# Single-residue swaps in an antibody Fv against a DUF4440 domain-containing protein

The target is a DUF4440 domain-containing protein, or possibly one domain of it: MTTPQDAIAARRKLTNKLIAAKDAARLRPFFDPRITLIAGDGSLLLGAEDVLAAFAGQFADKGFVAYVRTTEDITLDAEGARAAERGRWVGTWKDAAEQSGTYLATWKKVTGQWVIENELFVTLA

The starting binder is an antibody Fv: VH: QVQLVQSGAEVKKPGSSVKVSCKASGGISDDGTYHWVRQAPGQGLEWIGRIDTSDGEINYNQKFKGRATITADKSTSTAYMELSSLRSEDTAVYYCARFDVTELEEEYYWGQGTLVTVSS VL: QIQLTQSPSSLSASVGDRVTITCSASSSNIYIYWYQQKPGKAPKAWIYYTKLLGSGVPSRFSGSGSGTDYTLTISSLQPEDFATYYCQQSYELPLTFGGGTKVEIK

Predicted starting complex, target first:
């Protein structure tokens, strides 16, 4: 018996695994095709293709280790069709200081599956 | 390995009803989405509706205007589709398909199909 | 609702040919799924999310597209690839399928 919050948190954890494995192609099912993402440096990425290309570009950097996103809170709308997620992220590189910050995300349920509709990442350290 | 096994072929008269079953087995999660799709002889695929067993949400293609009833029994991992007020145009192979999202893999599993023939 | 228009409805090709099937959507920037169906058999999920090959699908298959135009491409057609291919969308209900493209032996 899986709550929407548990389902969303599980999918967030799966994205962490795929990022650590540097598998941009398998991230595709987690993104709405019309996703909007603002990266920690302020860059605007529109659509799943741009987001996936950005991940693929990051994964090509041999010094990059992982991004780990940790969910802190998930709130559903009244109908259980959309959710707001708030959390923290850490980025790790072999030969550089860690980066970290916060993120906000919106999720929606599309034909039985929770997908990321929007994300905003802010670098704080 | 997930398998979907559907009930056997049926011959029905116009105006009657048919209920097709779809039993899932093989390491499935408790929650999933069952879709029903039909294919008339020599024709393409047509979506009838779905049930999401995680929250019980049911959606129908408006074309079936309350003639289709989709249910599921989580305790037996079985989905059902009942189509009432049958007409000759309802002659088709009826498929169930289950969408499972577990871990890192997403899979659509299809049943073998159930031929429903409507004739007088 | 989102309508999908496949073309061609059928094609004849030889083993080794490059084959391209198109699917035009009435809504922009969605994911397209592709199914392969052989006579007397259930459809098989073939390509997910426009570009991801299903399990066991040979690498000669690829999916692409954006906006309203999507394609399934077979780089070098093999005897086992003769089938009917359907595109499908699940971005919004009702789920809709393209009319199918039958790939036949020339």
């Amino acid at each position: 018996m899986t709550t929407p919050q548990d389902a969303i948190a599980a999918r967030r954890k799966l994205t962490n695994k795929l990022i650590a494995a540097k598998d941009a192609a398998r991230l595709r099912p987690f993104f709405d095709p019309r996703i909007t993402l603002i990266a920690g440096d302020g860059s605007l990425l529109l659509g799943a293709e741009d987001v996936l290309a950005a991940f693929a570009g990051q994964f090509a950097d041999k010094g990059f280790v992982a991004y780990v996103r940790t969910t802190e809170d998930i709130t559903l709308d009244a109908e259980g069709a959309r959710a707001a997620e708030r959390g923290r992220w850490v980025g790790t590189w072999k030969d550089a200081a860690e980066q970290s910050g916060t993120y906000l995300a919106t999720w929606k349920k599309v034909t039985g599956q929770w997908v990321i509709e929007n994300e905003l990442f802010v670098t704080l350290a | 390995q997930v398998q979907l096994v559907q009930s056997g072929a049926e011959v029905k008269k116009p105006g009657s009803s048919v209920k097709v079953s779809c039993k899932a087995s093989g390491g499935i999660s408790d929650d999933g989405t069952y879709h029903w799709v039909r294919q008339a002889p020599g024709q393409g695929l047509e979506w009838i509706g779905r049930i999401d067993t995680s929250d019980g949400e049911i959606n129908y293609n408006q074309k079936f205007k309350g003639r289709a009833t989709i249910t599921a029994d989580k305790s037996t991992s079985t989905a059902y589709m009942e189509l009432s007020s049958l007409r000759s145009e309802d002659t088709a192979v009826y498929y169930c398909a289950r969408f499972d999202v577990t871990e890192l893999e997403e899979e659509y599993y299809w049943g073998q199909g159930t031929l429903v023939t409507v004739s007088s | 609702q989102i309508q999908l228009t496949q073309s061609p409805s059928s094609l004849s090709a030889s083993v080794g040919d490059r084959v391209t099937i198109t699917c035009s959507a009435s809504s922009s920037n969605i994911y397209i799924y592709w199914y392969q169906q052989k006579p007397g058999k259930a459809p098989k999920a073939w390509i997910y999310y426009t570009k991801l090959l299903g399990s066991g699908v040979p690498s000669r298959f690829s999916g692409s597209g954006s906006g309203t135009d999507y394609t399934l491409t077979i780089s070098s057609l093999q005897p086992e690839d003769f089938a009917t291919y359907y595109c499908q969308q699940s971005y919004e209900l009702p789920l809709t399928f393209g009319g199918g493209t039958k790939v036949e032996i020339k």

Binder residues are marked HC (heavy chain) or LC (light chain), target residues carry no prefix, and numbering runs sequentially along each chain. The light chain faces a helix and loop spanning R28 to R34, along with nearby E49. The heavy chain meets R11, L14 and L18 on another helix, and the strands and connecting loop around K109 to Q113. All structures and changes in binding described here are predictions, not measurements.

## 1. LC Y49L

LC Y49, in CDR-L2, rests against R28 and P29. Swapping it for leucine is predicted to impair binding. Leucine still reaches both residues, but neighbouring LC L52 loses contact with P29. A branched side chain probably fits this surface less well than the flat tyrosine ring.

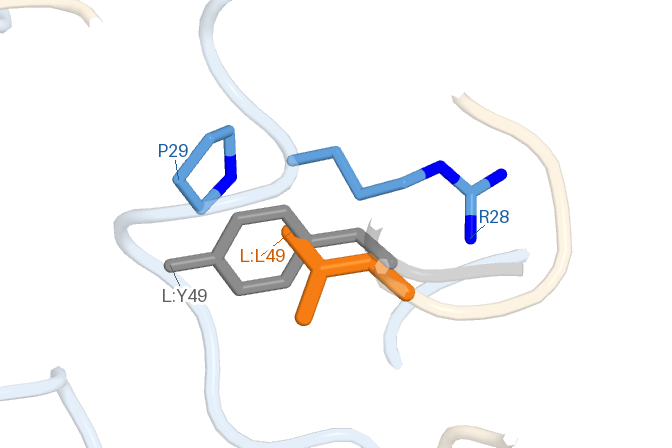
LC Y49L beside R28 and P29, with the old side chain in gray, the new one in orange and target residues in blue. These views use one predicted model apiece and draw its polar contacts as dashes; the description keeps to bonds found in a majority of the models.

## 2. LC K51Q

LC K51, also in CDR-L2, forms a salt bridge with E49 while lying against the similarly charged R28. With glutamine here, predicted binding is about the same, and lysine stays. Glutamine keeps the contact with R28 and hydrogen-bonds to it, which, with the relief of repulsion, may offset the lost salt bridge.

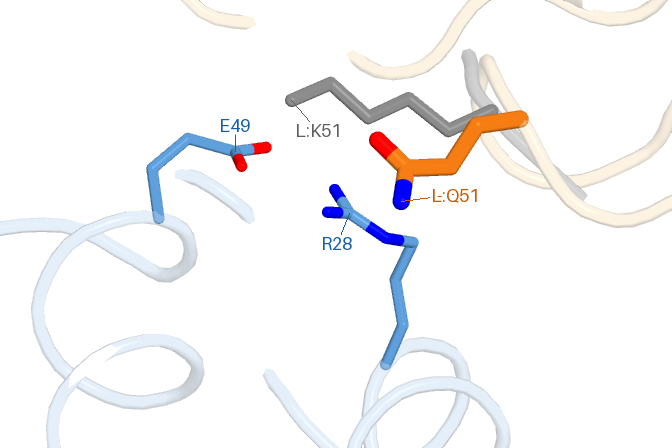
LC K51Q with target residues R28 and E49.

## 3. LC S27K

In CDR-L1, lysine replaces LC S27, which hydrogen-bonds to R34. Computed binding goes down sharply. The variant cannot be placed reliably on the target, so its contacts are unknown. Losing the serine hydroxyl is a plausible cause, perhaps compounded by a positive charge near R34.

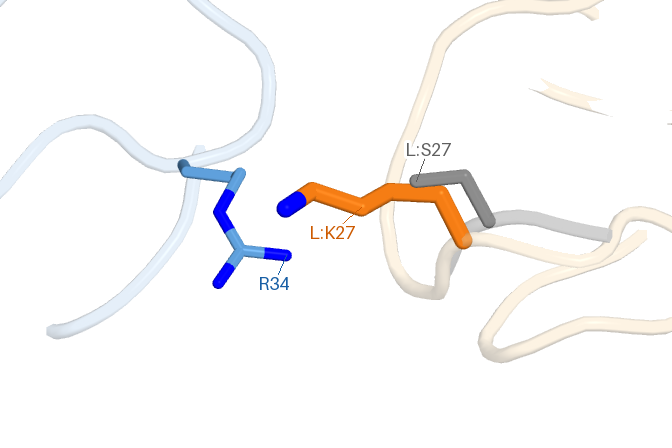
LC S27K with target residue R34.

## 4. LC Y31N

LC Y31, in CDR-L1, lies against R28 and P33 and hydrogen-bonds to the backbone of R28 and F31. The swap to asparagine is predicted to diminish binding greatly. The modelled arrangement is again too uncertain to assign contacts, but a small polar side chain presumably cannot replace a broad aromatic surface.

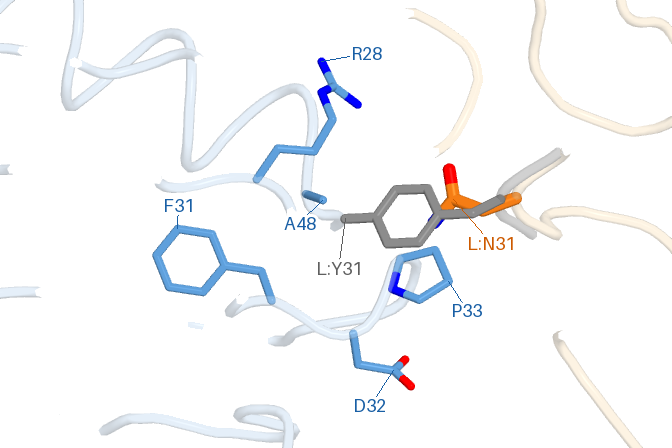
LC Y31N, overlaid on the earlier design's pose, with R28, F31, D32, P33 and A48.

## 5. LC S27G

This design removes the LC S27 side chain, whose hydroxyl bonds to R34. Predicted binding is much weaker. Glycine only grazes R34. Since it adds neither bulk nor charge, the result suggests that the serine's hydrogen bond itself matters, although a more flexible loop could also contribute.

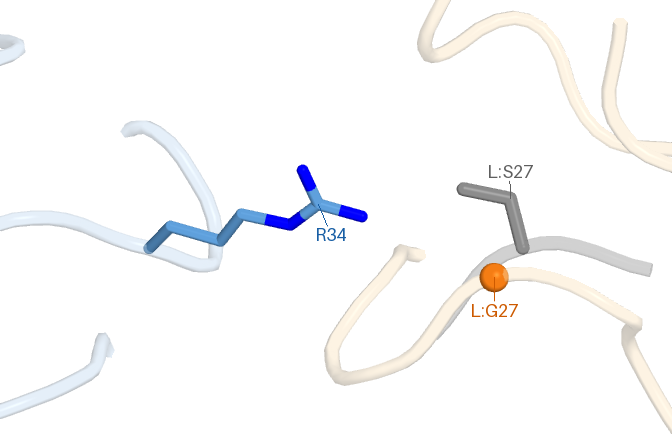
LC S27G next to R34.

## 6. LC Y49W

Tryptophan replaces LC Y49 over R28 and P29, and computed binding goes down. The larger ring retains both contacts, and HC E103 gains a salt bridge with K17, so the contacts alone do not explain the decline. An aromatic ring is apparently not enough here, and its shape may matter too.

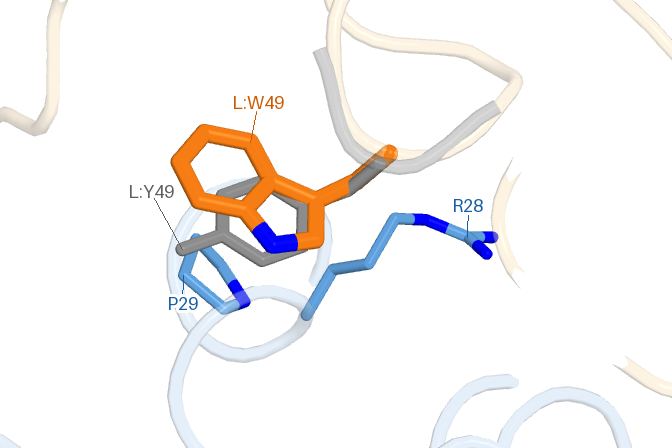
LC Y49W against R28 and P29.

## 7. HC D55Q

HC D55, in CDR-H2, forms a salt bridge with K109. Swapping it for glutamine leaves computed binding essentially unchanged, and the starting sequence remains the best design so far. Glutamine makes only glancing contact with P4 and K109, and HC V101 loses contact with Q113. The salt bridge seems to contribute little, as is common for charge pairs exposed to water.

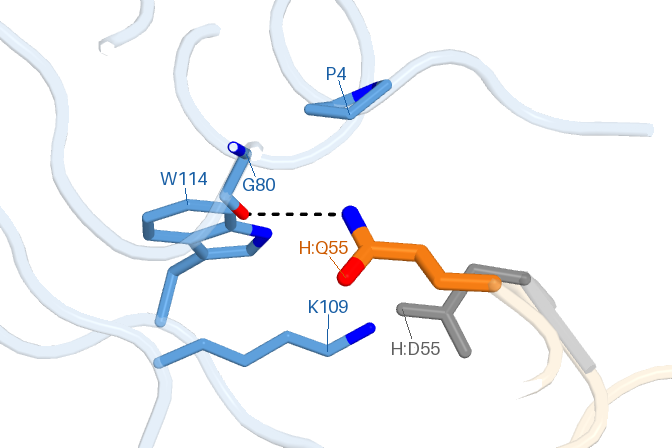
HC D55Q among P4, G80, K109 and W114.

## 8. HC V101R

HC V101, in CDR-H3, sits against Q113. Arginine in its place is predicted to improve binding, making this the best design so far. It hydrogen-bonds to the backbone of G112, while HC D52 and HC S54 lose their bonds to K109 and HC E106 loses its salt bridge with R11. The heavy chain may settle differently on the target, but these contacts do not clearly account for the gain.

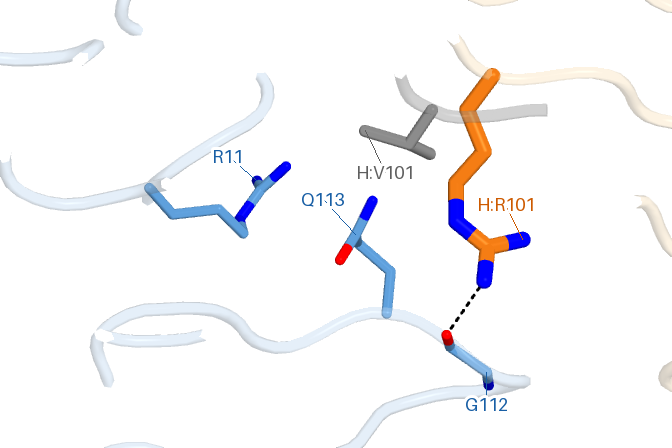
HC V101R with R11, G112 and Q113.

## 9. LC Y49D

With HC R101 carried forward, aspartate replaces the LC Y49 ring that covers R28 and P29. Predicted binding is far weaker. Aspartate touches R28 without forming a salt bridge and no longer reaches P29, though HC D52 regains its pairing with K109. The likely cost is the loss of nonpolar cover over the proline.

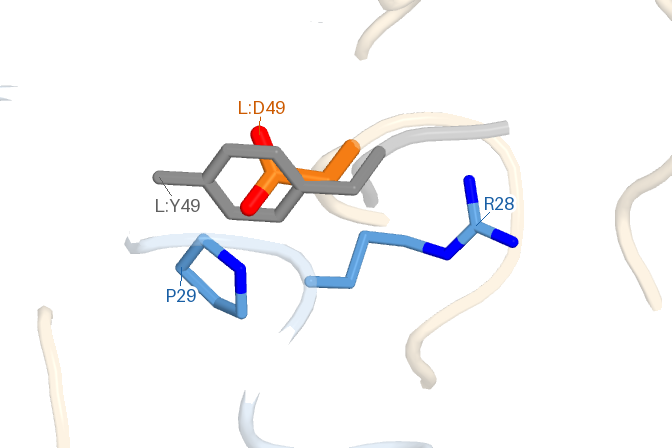
LC Y49D beside R28 and P29.

## 10. HC D55R

This swap reverses the charge of HC D55, the salt-bridge partner of K109. Computed binding holds roughly steady, and aspartate is retained. Arginine brings a positive charge near K109 but hydrogen-bonds to the backbone of T2, and the LC S90 backbone gains a hydrogen bond to T111. These effects may cancel, or, as glutamine also suggests, the position may matter little.

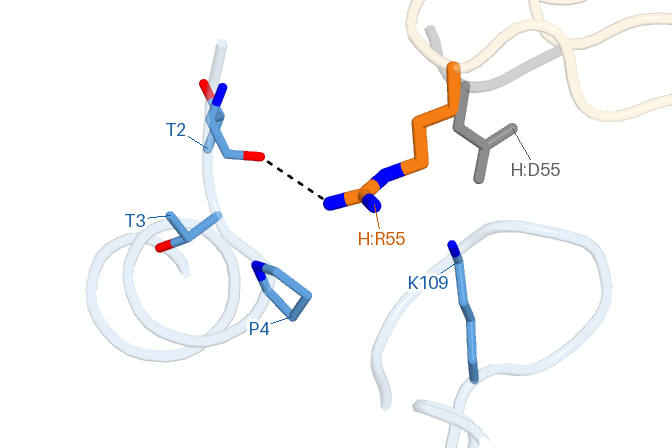
HC D55R with T2, T3, P4 and K109.

## 11. LC L93K

LC L93, in CDR-L3, just brushes T111. Lysine here makes no appreciable difference to predicted binding and is not kept. It finds no lasting partner on the target, so the position probably lies at the margin of the interface.

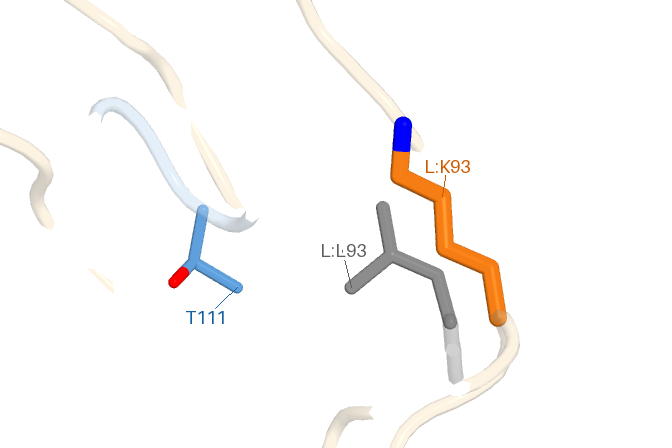
LC L93K near T111.

## 12. LC Y31W

Tryptophan replaces LC Y31, which at this stage contacts R28, P33 and A48 and hydrogen-bonds to the backbone of R28 and F31. The swap is predicted to boost binding and joins HC R101 in the best design so far. Tryptophan gives up those hydrogen bonds and lies against P33, V110 and V115. Elsewhere, LC Y91 gains contact with V110, and HC L104 with K17. Together with the asparagine result, this suggests that burying a large ring against nonpolar residues matters more than the tyrosine's hydrogen bonds.

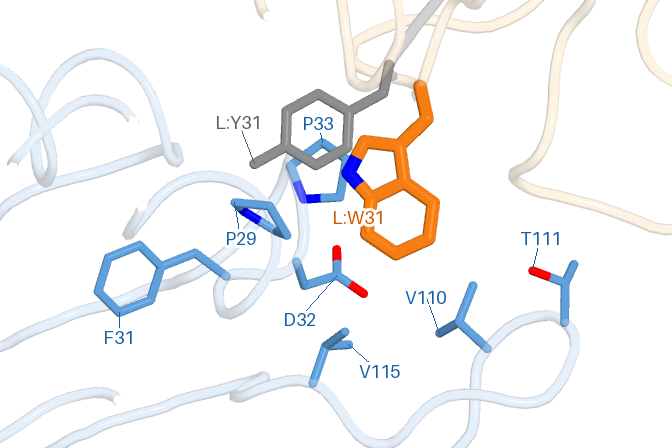
LC Y31W among P29, F31, D32, P33, V110, T111 and V115.

## 13. LC T50D

LC T50, in CDR-L2, has no consistent contact with the target. With aspartate in its place, predicted binding is much as before, and threonine stays. The new carboxylate forms a salt bridge with R28 but also approaches E49, so attraction and repulsion plausibly balance.

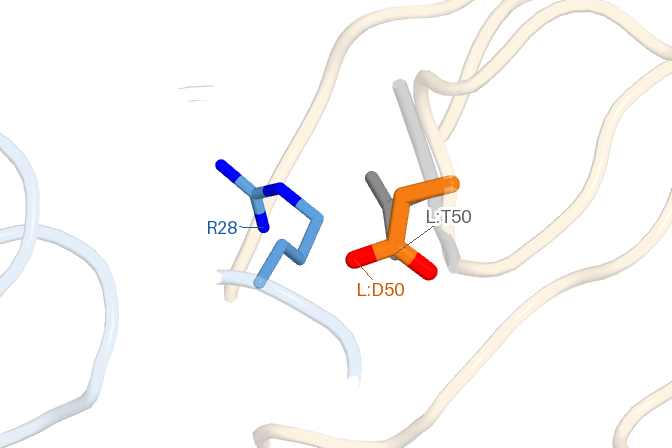
LC T50D beside R28.

## 14. LC Y49V

Valine takes the place of LC Y49 on R28 and P29, a swap predicted to diminish binding. Both contacts persist, while HC R101 gains a hydrogen bond to the backbone of T111 and HC L104 parts from K17. Like leucine and tryptophan, valine touches the same residues as tyrosine but presumably fits them less closely.

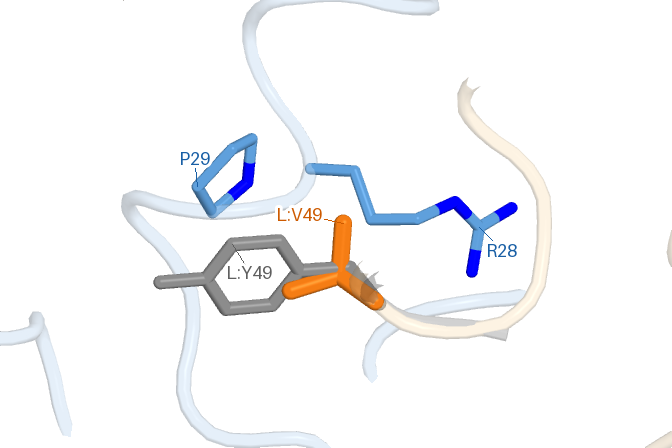
LC Y49V against R28 and P29.

## 15. HC R101S

In the best design so far, HC R101 lies against Q113 and near the positive charge of R11. Swapping it for serine leaves computed binding about level, and arginine is kept. Serine scarcely reaches Q113, HC E106 recovers its salt bridge with R11, and HC L104 loses contact with K17. More favourable charge interactions around R11 may make up for the reduced packing.

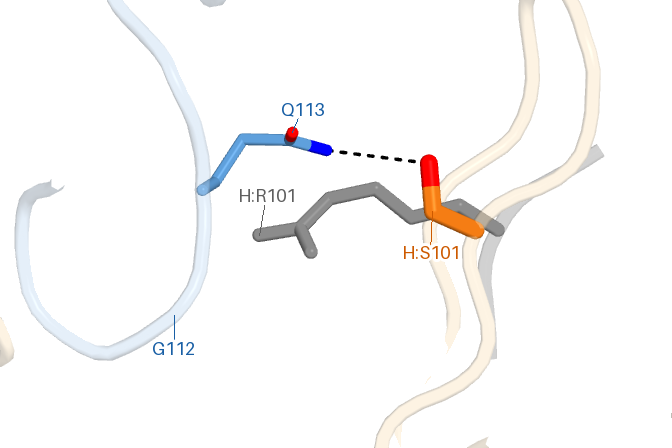
HC R101S with G112 and Q113.

## 16. HC R101T

Threonine now replaces HC R101 in the same setting beside Q113 and R11. Predicted binding is again little changed, so arginine remains. Threonine only skims Q113. Across the interface, LC W31 trades V110 and V115 for R28, A48 and a hydrogen bond to the F31 backbone, and LC Y49 loses contact with R28. Arginine thus appears dispensable in this background, and the tryptophan may have alternative placements of similar value.

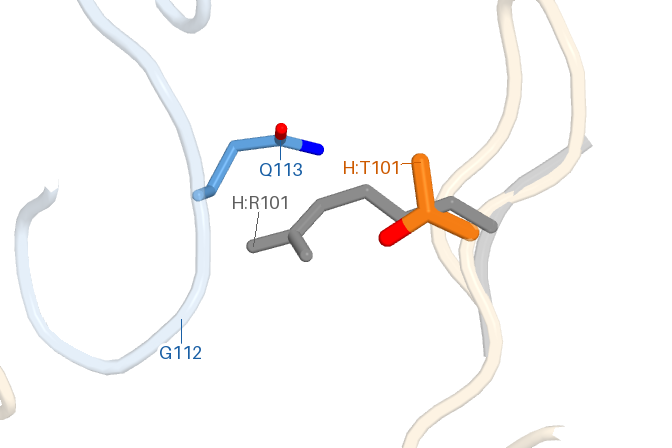
HC R101T with G112 and Q113.

## 17. LC S90H

LC S90, in CDR-L3, hydrogen-bonds to T111 through its backbone. With histidine here, computed binding goes up, and the swap is kept. Histidine both hydrogen-bonds to T111 and presses against it, while LC W31 adds a contact with P29. The imidazole ring probably helps by offering the threonine a polar partner and a packing surface at once.

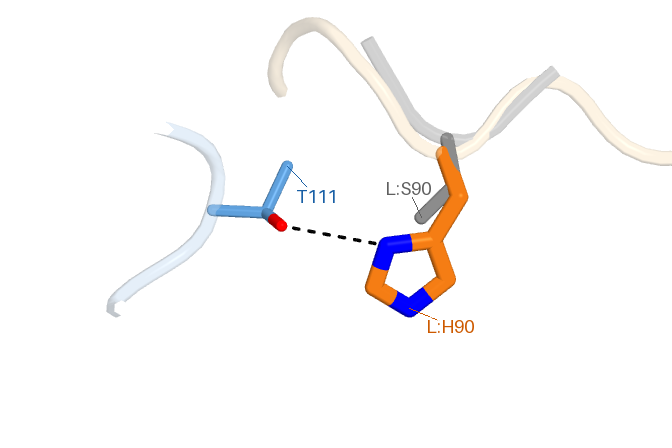
LC S90H beside T111.

## The final design and what the target favours

The best design overall combines HC V101R, LC Y31W and LC S90H: VH: QVQLVQSGAEVKKPGSSVKVSCKASGGISDDGTYHWVRQAPGQGLEWIGRIDTSDGEINYNQKFKGRATITADKSTSTAYMELSSLRSEDTAVYYCARFDRTELEEEYYWGQGTLVTVSS VL: QIQLTQSPSSLSASVGDRVTITCSASSSNIWIYWYQQKPGKAPKAWIYYTKLLGSGVPSRFSGSGSGTDYTLTISSLQPEDFATYYCQQHYELPLTFGGGTKVEIK

Its predicted binding is much stronger than that of the starting Fv, and its interface is modelled with confidence.

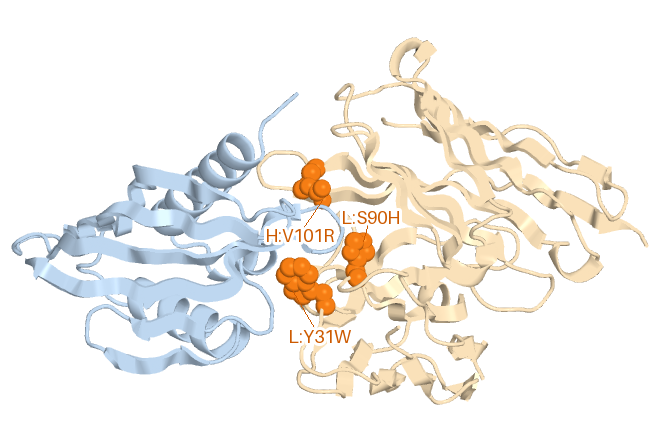
The final complex, with the target in pale blue, the binder in pale orange and the side chains that differ from the start as orange spheres.

Among the positions tested, those of the light chain appear to carry the interface. The predictions favour a large aromatic residue at LC 31, with tryptophan reaching P29, P33, V110 and V115, and a polar ring, histidine, at LC 90 against T111. They also favour keeping serine at LC 27 to bond with R34 and tyrosine at LC 49 to cover R28 and P29. At HC 101, arginine is preferred to valine, although serine and threonine do about as well as arginine once LC W31 is present. The final model also places LC Y91 against D32, P33, R34 and V110, and HC L104 against L14 and L18, but no swap tests their importance.

Changing the charge at HC 55, LC 50, LC 51 or LC 93 has little predicted effect, even when a salt bridge is made or broken. The swaps to avoid, on these predictions, are those that remove the hydroxyl at LC 27, put a small polar residue at LC 31, or replace the tyrosine at LC 49, especially with aspartate.